User: What surface does this 64-residue minibinder cover on the C-type lysozyme inhibitor domain-containing protein from Phormidesmis priestleyi?

Target: MFCLHLCHENTCSQGKAFVATFTQDKAKVTLLDTRQVLRMRQVRSGSGIQYVNAGYHLFSKGKEARIEINNKPAYENCVTP

Starting binder: MLEEFFKNLSTPQQQILEQLVRRYGLRRLERIAPRIVREARRRGYSDPDGQFYFFSRTARRELN

A model of the two together, with the target as the first chain:
């Protein structure tokens, strides 16, 4: 019960984490280490699902997710509970 | 019925599907899903994730 909204947290390598919520076209992503909030738009992906905002790319497939910043890995091996 | 087309959805895809069901109703989505998935496959979406992408956008367009 207490975890309903916090179950959207993605725990990543290097002690990093982010929280994300998703709608049909959009994702709201909060990077927990910087407190930055990103409002991202869904784009077509042949593998999993992808959202973008400028140089930020969020990829999610299965139970895993990752974020790239300017085409470089930033949040890796992220999993949701 | 939708489970037959969209197995093993990722967390974002599950959230999107739940929102579609809430907005349009499960019956309406199930009624159109076979045709939309067939069309996705004809267009070259050979994988479930691509088929879900096409389905989610096409369903909104058709039922809006």
């Amino acid at each position: 019960m207490f975890c309903l909204h916090l179950c959207h947290e993605n725990t990543c390598s290097q002690g990093k984490a982010f929280v994300a919520t998703f709608t049909q076209d959009k994702a709201k992503v909060t990077l927990l280490d910087t407190r930055q909030v990103l409002r991202m738009r869904q784009v077509r992906s042949g593998s999993g699902i992808q959202y973008v905002n400028a140089g930020y790319h969020l990829f999610s497939k299965g139970k895993e997710a990752r974020i790239e910043i300017n085409n470089k890995p930033a949040y890796e091996n992220c999993v949701t509970p | 019925m939708l489970e037959e087309f969209f197995k093993n959805l990722s967390t974002p895809q599950q959230q999107i599907l739940e929102q579609l069901v809430r907005r349009y109703g499960l019956r309406r989505l199930e009624r159109i899903a076979p045709r939309i998935v067939r069309e996705a496959r004809r267009r070259g979406y050979s994988d479930p994730d691509g088929q879900f992408y096409f389905f989610s956008r096409t369903a909104r367009r058709e039922l809006n």

Expert: It covers a patch of strands and their neighboring loops. The binder's first helix lies against target His8, Phe22, Thr23 and Ile49, while its third helix reaches target Gln24, Asp25, Gln42, Arg44 and Gly48. All structures and outcomes here are model predictions, so experiments might show something different.

User: In the first round, does p.Asp49Gln/p.Arg60His make the binder bind better?

Expert: No, it is predicted to bind worse. Binder Asp49 hydrogen-bonds to the backbone of target Gly48, and binder Arg60 touches target Gln24 and forms a salt bridge with target Asp25. With both charges removed, no reliable binding pose emerges. The starting design stays.

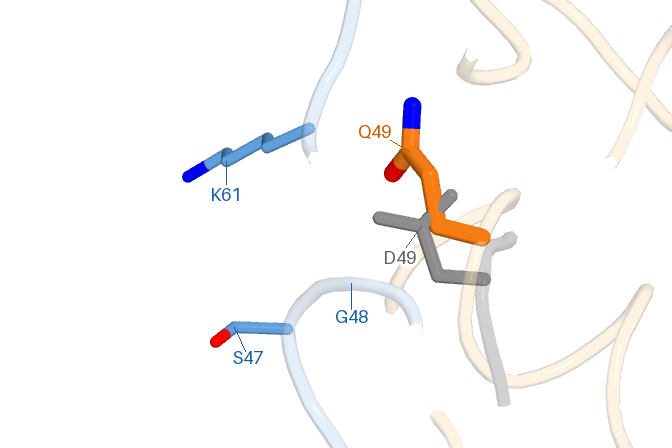
Binder p.Asp49Gln near target Ser47, Gly48 and Lys61, with the old side chain gray, the new one orange and target residues blue. Throughout, dashed lines are the polar contacts of just the one model drawn; some don't hold up in repeat predictions, and the text doesn't count them.

User: Is p.Tyr53Gln/p.Arg57Tyr beneficial, detrimental or neutral?

Expert: Detrimental, by prediction. Binder Tyr53 rests against target Gln42 and Arg44, and binder Arg57 pairs with target Asp25. The variant cannot be placed with confidence, perhaps because glutamine lacks the broad ring, tyrosine lacks the positive charge, or both.

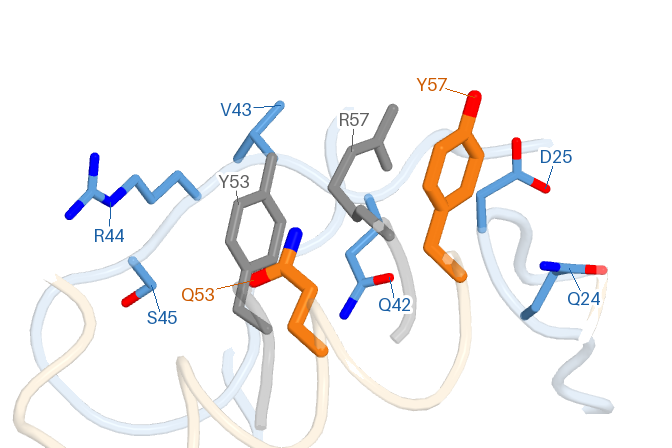
Binder p.Tyr53Gln/p.Arg57Tyr near target Asp25, Gln42 and Arg44.

User: Does p.Gln15Asn/p.Ile16Phe leave binding unchanged?

Expert: No, predicted binding goes down. Binder Gln15 hydrogen-bonds to target His8 and the Phe22 backbone, while binder Ile16 meets target Thr23 and Gln24. Asparagine has less reach and phenylalanine needs more room, but the variant's placement is too uncertain to show whether either matters.

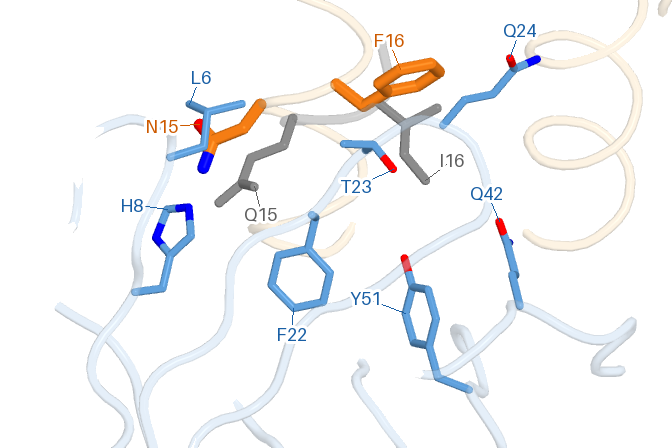
Binder p.Gln15Asn/p.Ile16Phe near target His8, Phe22, Thr23 and Gln24.

User: What does p.Ser10Ala/p.Gln15Thr do to target engagement?

Expert: Stronger engagement is predicted, making this the best design so far. Binder position 10, in a loop, shifts from target Gly62 to Ser60 and Lys61. Binder Thr15 keeps the hydrogen bond to target His8 and the packing against Phe22, but loses the backbone bond. Nearby, binder Thr11 gains target His8 and binder Pro12 gains target Tyr51, while binder Gln19 leaves target Thr23. The start of the helix may sit more snugly, though neither mutation can be credited alone.

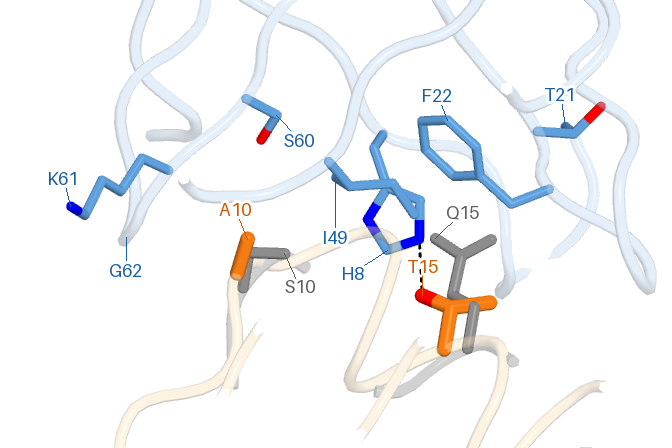
Binder p.Ser10Ala/p.Gln15Thr near target His8, Phe22, Ser60 and Lys61.

User: How does predicted affinity respond to p.Tyr45Glu/p.Arg57Leu?

Expert: Predicted affinity falls sharply. The binder gives up the Tyr45 ring against target Arg44 and the Arg57 salt bridge to target Asp25. Glutamate could in principle pair with arginine, but no dependable pose supports that here.

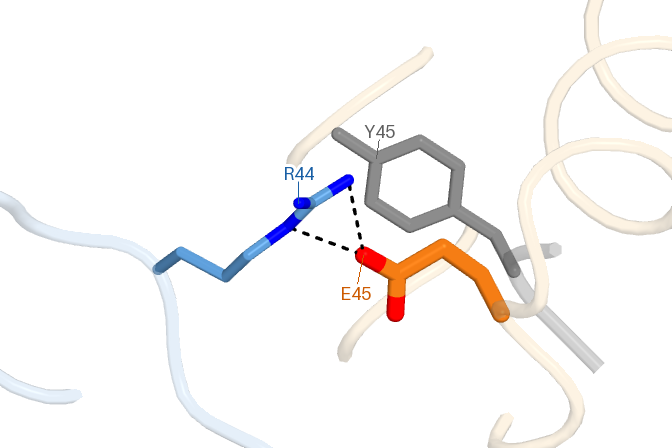
Binder p.Tyr45Glu beside target Arg44.

User: Up, down or flat: how does p.Ala10Ser/p.Tyr53Leu affect binding?

Expert: Far down, in the prediction. Binder Ala10 touches target Ser60 and Lys61, and binder Tyr53 spans target Gln42, Val43 and Arg44. The new contacts are unresolved. Leucine may cover that stretch less well than a flat ring, but the restored serine could also contribute.

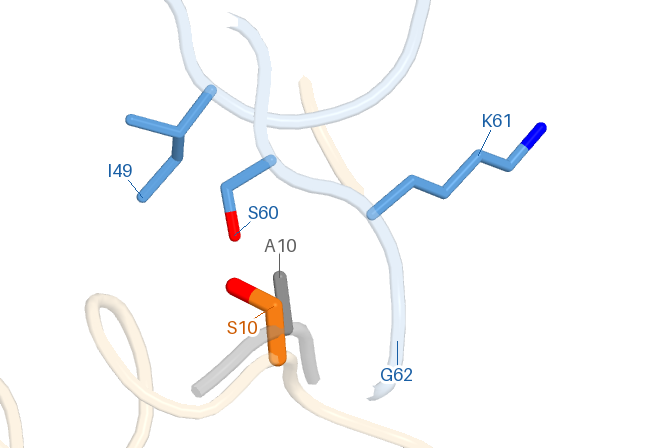
Binder p.Ala10Ser near target Ser60, Lys61 and Gly62.

User: Does p.Pro12Gly/p.Ile16Leu improve binding?

Expert: No, modelled binding is worse. Binder Pro12 nestles among target Phe22, Ile49, Tyr51 and Ser60, whereas binder Ile16 only grazes the target at this stage. The variant has no clear docking position. Glycine plausibly leaves that largely hydrophobic patch unfilled and loosens the helix, although leucine's share is unknown.

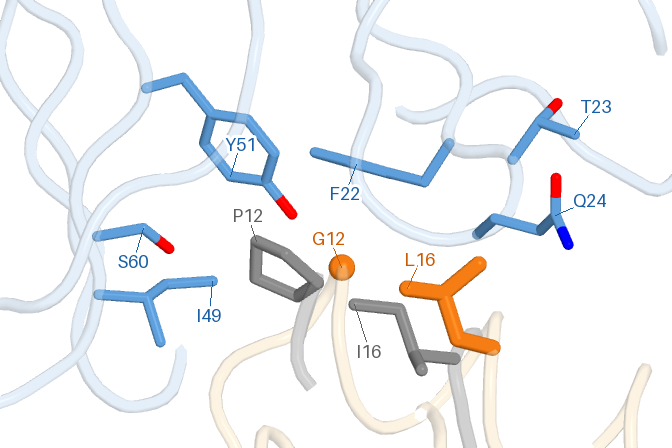
Binder p.Pro12Gly/p.Ile16Leu near target Phe22, Gln24, Ile49 and Tyr51.

User: Which label fits p.Thr11Ile/p.Arg60Glu: beneficial, detrimental or neutral?

Expert: Beneficial, as computed, and both mutations carry forward. Binder Ile11 lies against target His8 as threonine does, but without the backbone hydrogen bond to target Gly62. Binder position 60 stays against target Gln24 despite its reversed charge. A larger nonpolar side chain may suit the histidine ring, but the contacts do not clearly explain the gain.

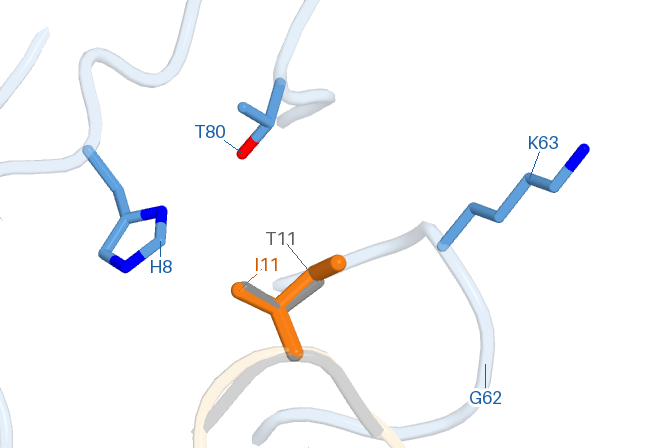
Binder p.Thr11Ile near target His8, Gly62 and Thr80.

User: Is binding the same with p.Ala10Ser/p.Ile11Thr?

Expert: No, predicted binding drops steeply. Binder Ser10 keeps target Lys61 but loses Ser60, and binder Thr11 still meets target His8. Binder Pro12 loses target Tyr51, while binder Asp49 gains a salt bridge to target Lys61. Restoring both hydroxyl groups may unsettle the packing here, suggesting that at least one of the nonpolar residues matters.

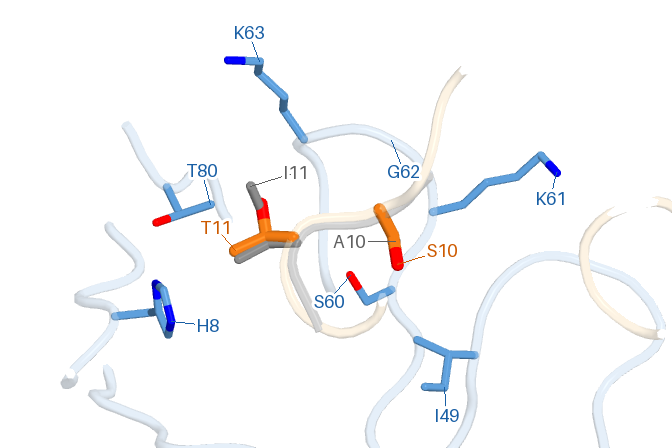
Binder p.Ala10Ser/p.Ile11Thr near target His8, Ser60 and Lys61.

User: Predict the consequence of p.Gln13Ser/p.Ser56Ala for engagement.

Expert: Much weaker engagement is expected. Binder Gln13 leans on target Ile49, which the shorter serine hardly reaches. Binder Ser56 has a backbone hydrogen bond with target Gln24, whereas alanine makes no lasting contact. Binder Asp49 also loses target Ser47 and Gly48, and binder Ile16 loses target Thr23. New contacts from binder Ile11 and Asp47 apparently fail to compensate.

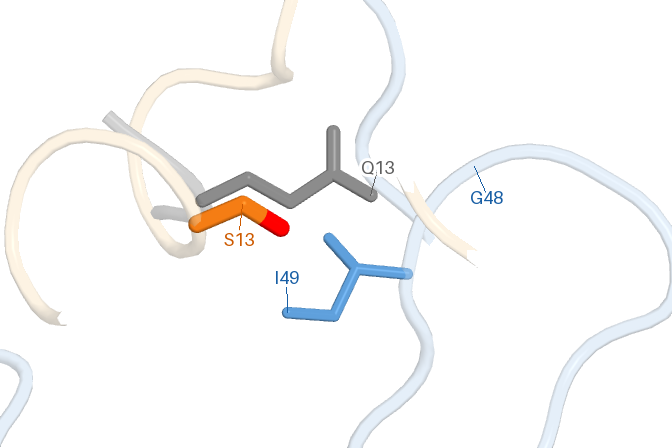
Binder p.Gln13Ser beside target Gly48 and Ile49.

User: Describe the change in predicted affinity with p.Pro12Tyr/p.Ser56Tyr.

Expert: Predicted affinity falls a long way. Bulky rings replace binder Pro12, tucked against target Phe22, Ile49 and Tyr51, and binder Ser56, beside target Gln24. Crowding at either site is plausible, though there is no trustworthy pose to confirm it.

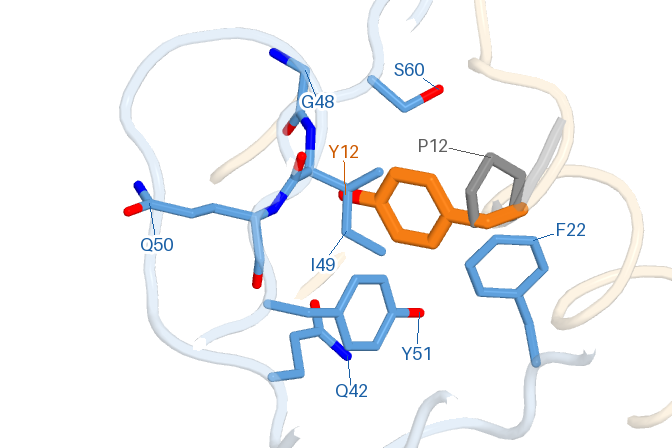
Binder p.Pro12Tyr, overlaid on the earlier design's pose, near target Phe22, Ile49 and Tyr51.

User: Is binding up, down or flat with p.Tyr45Gly?

Expert: Down, as modelled. Binder Tyr45 lies against target Arg44, and glycine holds no steady contact, although binder Asp49 gains a salt bridge to target Lys61. This lone mutation suggests that the tyrosine helps, whether by covering the arginine or by keeping its own loop less flexible.

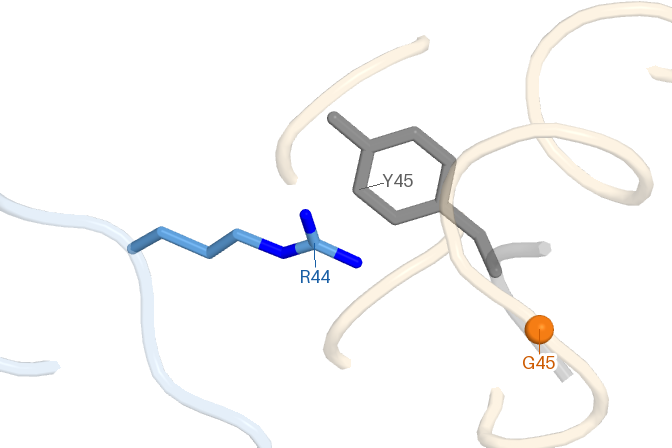
Binder p.Tyr45Gly beside target Arg44.

User: Does the binder hold the target better with p.Gln19Ile/p.Ser56Thr?

Expert: Yes, predicted binding goes up, and this becomes the best design so far. Binder position 19 trades a hydrogen bond to the target's Phe22 backbone for packing against target Thr23, which binder Ile16 releases. Binder position 56 loses its bond to target Gln24, while binder Asp47 and Tyr53 pick up target Gly46 and Val43, respectively. Isoleucine may suit the target threonine's methyl group, but the two mutations' effects cannot be separated.

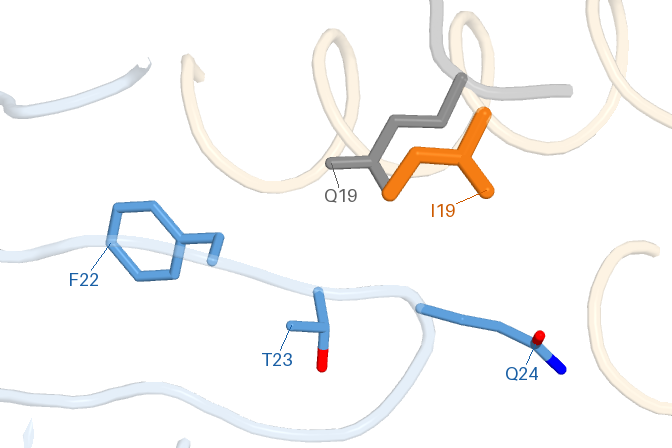
Binder p.Gln19Ile near target Phe22, Thr23 and Gln24.

User: Choose a label for p.Ile16Leu/p.Tyr53Gln: beneficial, detrimental or neutral.

Expert: Strongly detrimental, by prediction. Binder Ile16 touches target Gln24, binder Tyr53 covers target Gln42 through Arg44, and the variant finds no convincing pose. Losing the ring is a possible cause, but leucine at binder position 16 also appears in an earlier setback.

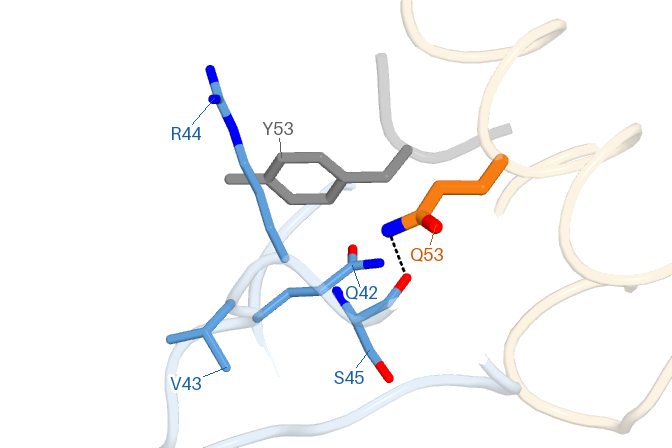
Binder p.Tyr53Gln near target Gln42, Val43 and Arg44.

User: Does p.Gln13Ile/p.Asp47Asn leave binding as it is?

Expert: No, computed binding goes down greatly. Binder Gln13 now hydrogen-bonds to the target's Gly48 backbone besides touching Ile49, and binder Asp47 meets target Gly46. The variant's contacts are uncertain. Isoleucine's side chain cannot make that bond, and asparagine removes a charge, so either could be costly.

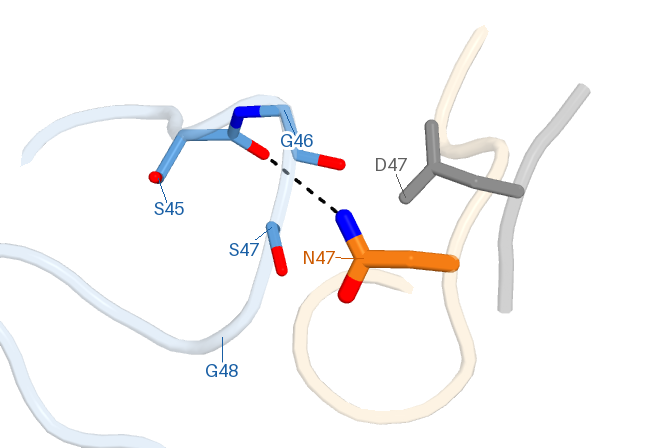
Binder p.Asp47Asn near target Gly46, Ser47 and Gly48.

User: What follows for engagement from p.Gly50Gln?

Expert: Stronger engagement is expected, and the mutation joins the best design so far. Binder Gly50 only brushes target Ser45, whereas glutamine rests against target Gly46. Binder Asp47 moves from target Gly46 to Ser47, binder Asp49 gains a salt bridge to target Lys61, and binder Tyr53 lets go of target Val43. The gain belongs to this one mutation, perhaps through added reach and a steadier third helix, since glutamine favors helices more than glycine does.

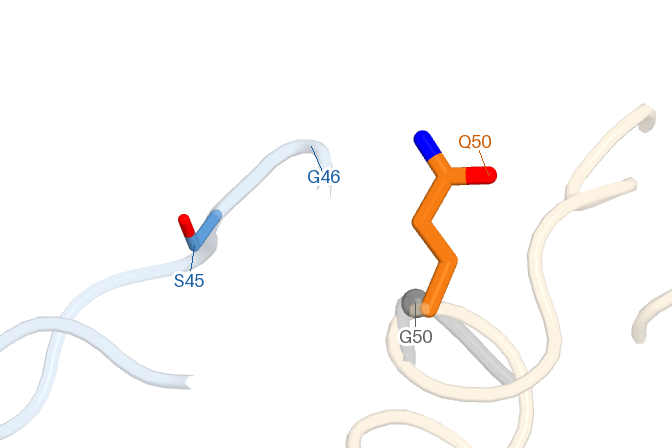
Binder p.Gly50Gln beside target Ser45 and Gly46.

User: What happens to predicted affinity with p.Ile19Glu/p.Tyr53Leu?

Expert: Predicted affinity falls heavily. Binder Ile19 sits against target Thr23, and binder Tyr53 against target Gln42 and Arg44. The variant cannot be positioned reliably. Putting a charge at the first contact or removing the ring from the second could account for that.

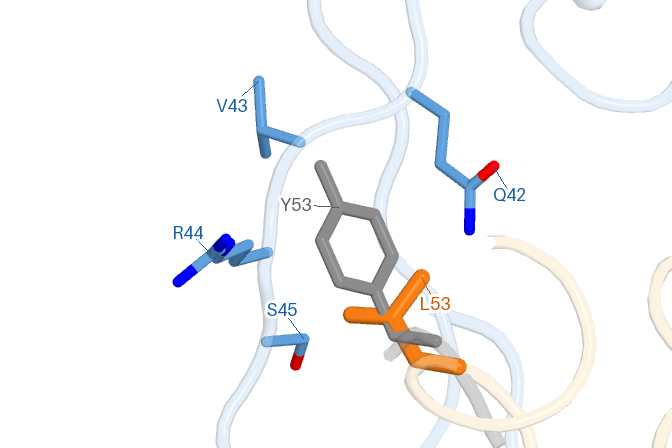
Binder p.Tyr53Leu near target Gln42, Val43 and Arg44.

User: Up, down or flat for p.Asp47Pro?

Expert: Predicted binding is down. Binder Asp47 contacts target Ser47, while proline only skims target Gly46. Proline removes the charge and restricts the backbone, which may keep the two loops from fitting together.

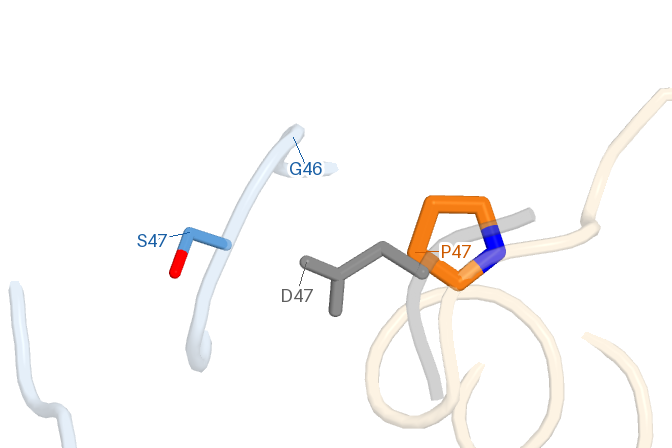
Binder p.Asp47Pro beside target Gly46 and Ser47.

User: Does p.Ile16Pro/p.Arg23Tyr make it bind better?

Expert: No, it is predicted to bind far worse. Both binder residues meet target Gln24, Ile16 by packing and Arg23 by a hydrogen bond, and the variant has no well-defined pose. Proline may disrupt the middle of the helix, and tyrosine may not reproduce arginine's bond.

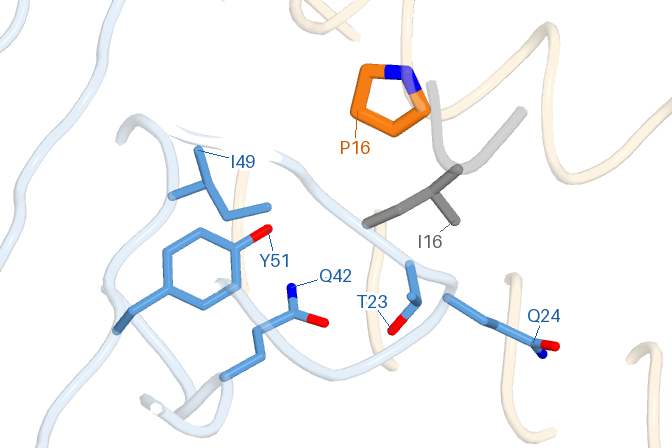
Binder p.Ile16Pro, overlaid on the earlier design's pose, near target Thr23, Gln24 and Tyr51.

User: Which design is best overall?

Expert: The design from the p.Gly50Gln round, which carries p.Ser10Ala/p.Thr11Ile/p.Gln15Thr/p.Gln19Ile/p.Gly50Gln/p.Ser56Thr/p.Arg60Glu. It is predicted to be far better than the start, and its interface is modelled with confidence.

Final binder: MLEEFFKNLAIPQQTILEILVRRYGLRRLERIAPRIVREARRRGYSDPDQQFYFFTRTAERELN

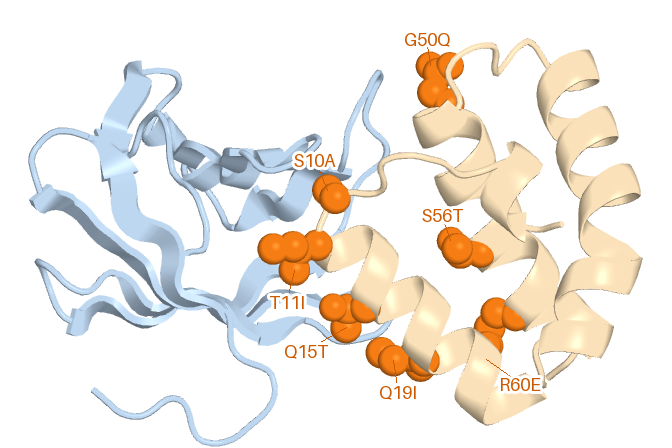
The whole final complex, with the target pale blue, the binder pale orange and side chains that differ from the start as orange spheres.

User: What does this target want from a binder?

Expert: The predictions favor mostly nonpolar packing in and just before the first helix. That means small Ala10 against target Ser60 and Lys61, Ile11 against target His8 and Thr80, and compact Pro12 among target Phe22, Ile49 and Tyr51. Further along the binder, long, polar Gln13 reaches target Ile49, while branched Thr15, Ile16 and Ile19 meet target Phe22, Gln24 and Thr23, respectively.

Around the third helix, they favor aromatic and polar side chains. Binder Tyr53 covers target Gln42 and Arg44, and binder Tyr45 does better than glycine, though it is not among the final contacts. Binder Asp47, Asp49 and Gln50 line the target loop from Gly46 to Gly48, with Asp49 also pairing with target Lys61. Binder Arg23 and Glu60 both hydrogen-bond to target Gln24.

In the binder, the predictions argue against restoring serine and threonine together at 10 and 11, glycine or tyrosine at 12, serine or isoleucine at 13, proline at 16 or 47, and losing the ring at 53. Only positions 45, 47 and 50 are changed alone, so the other preferences are inferences from contacts and paired mutations.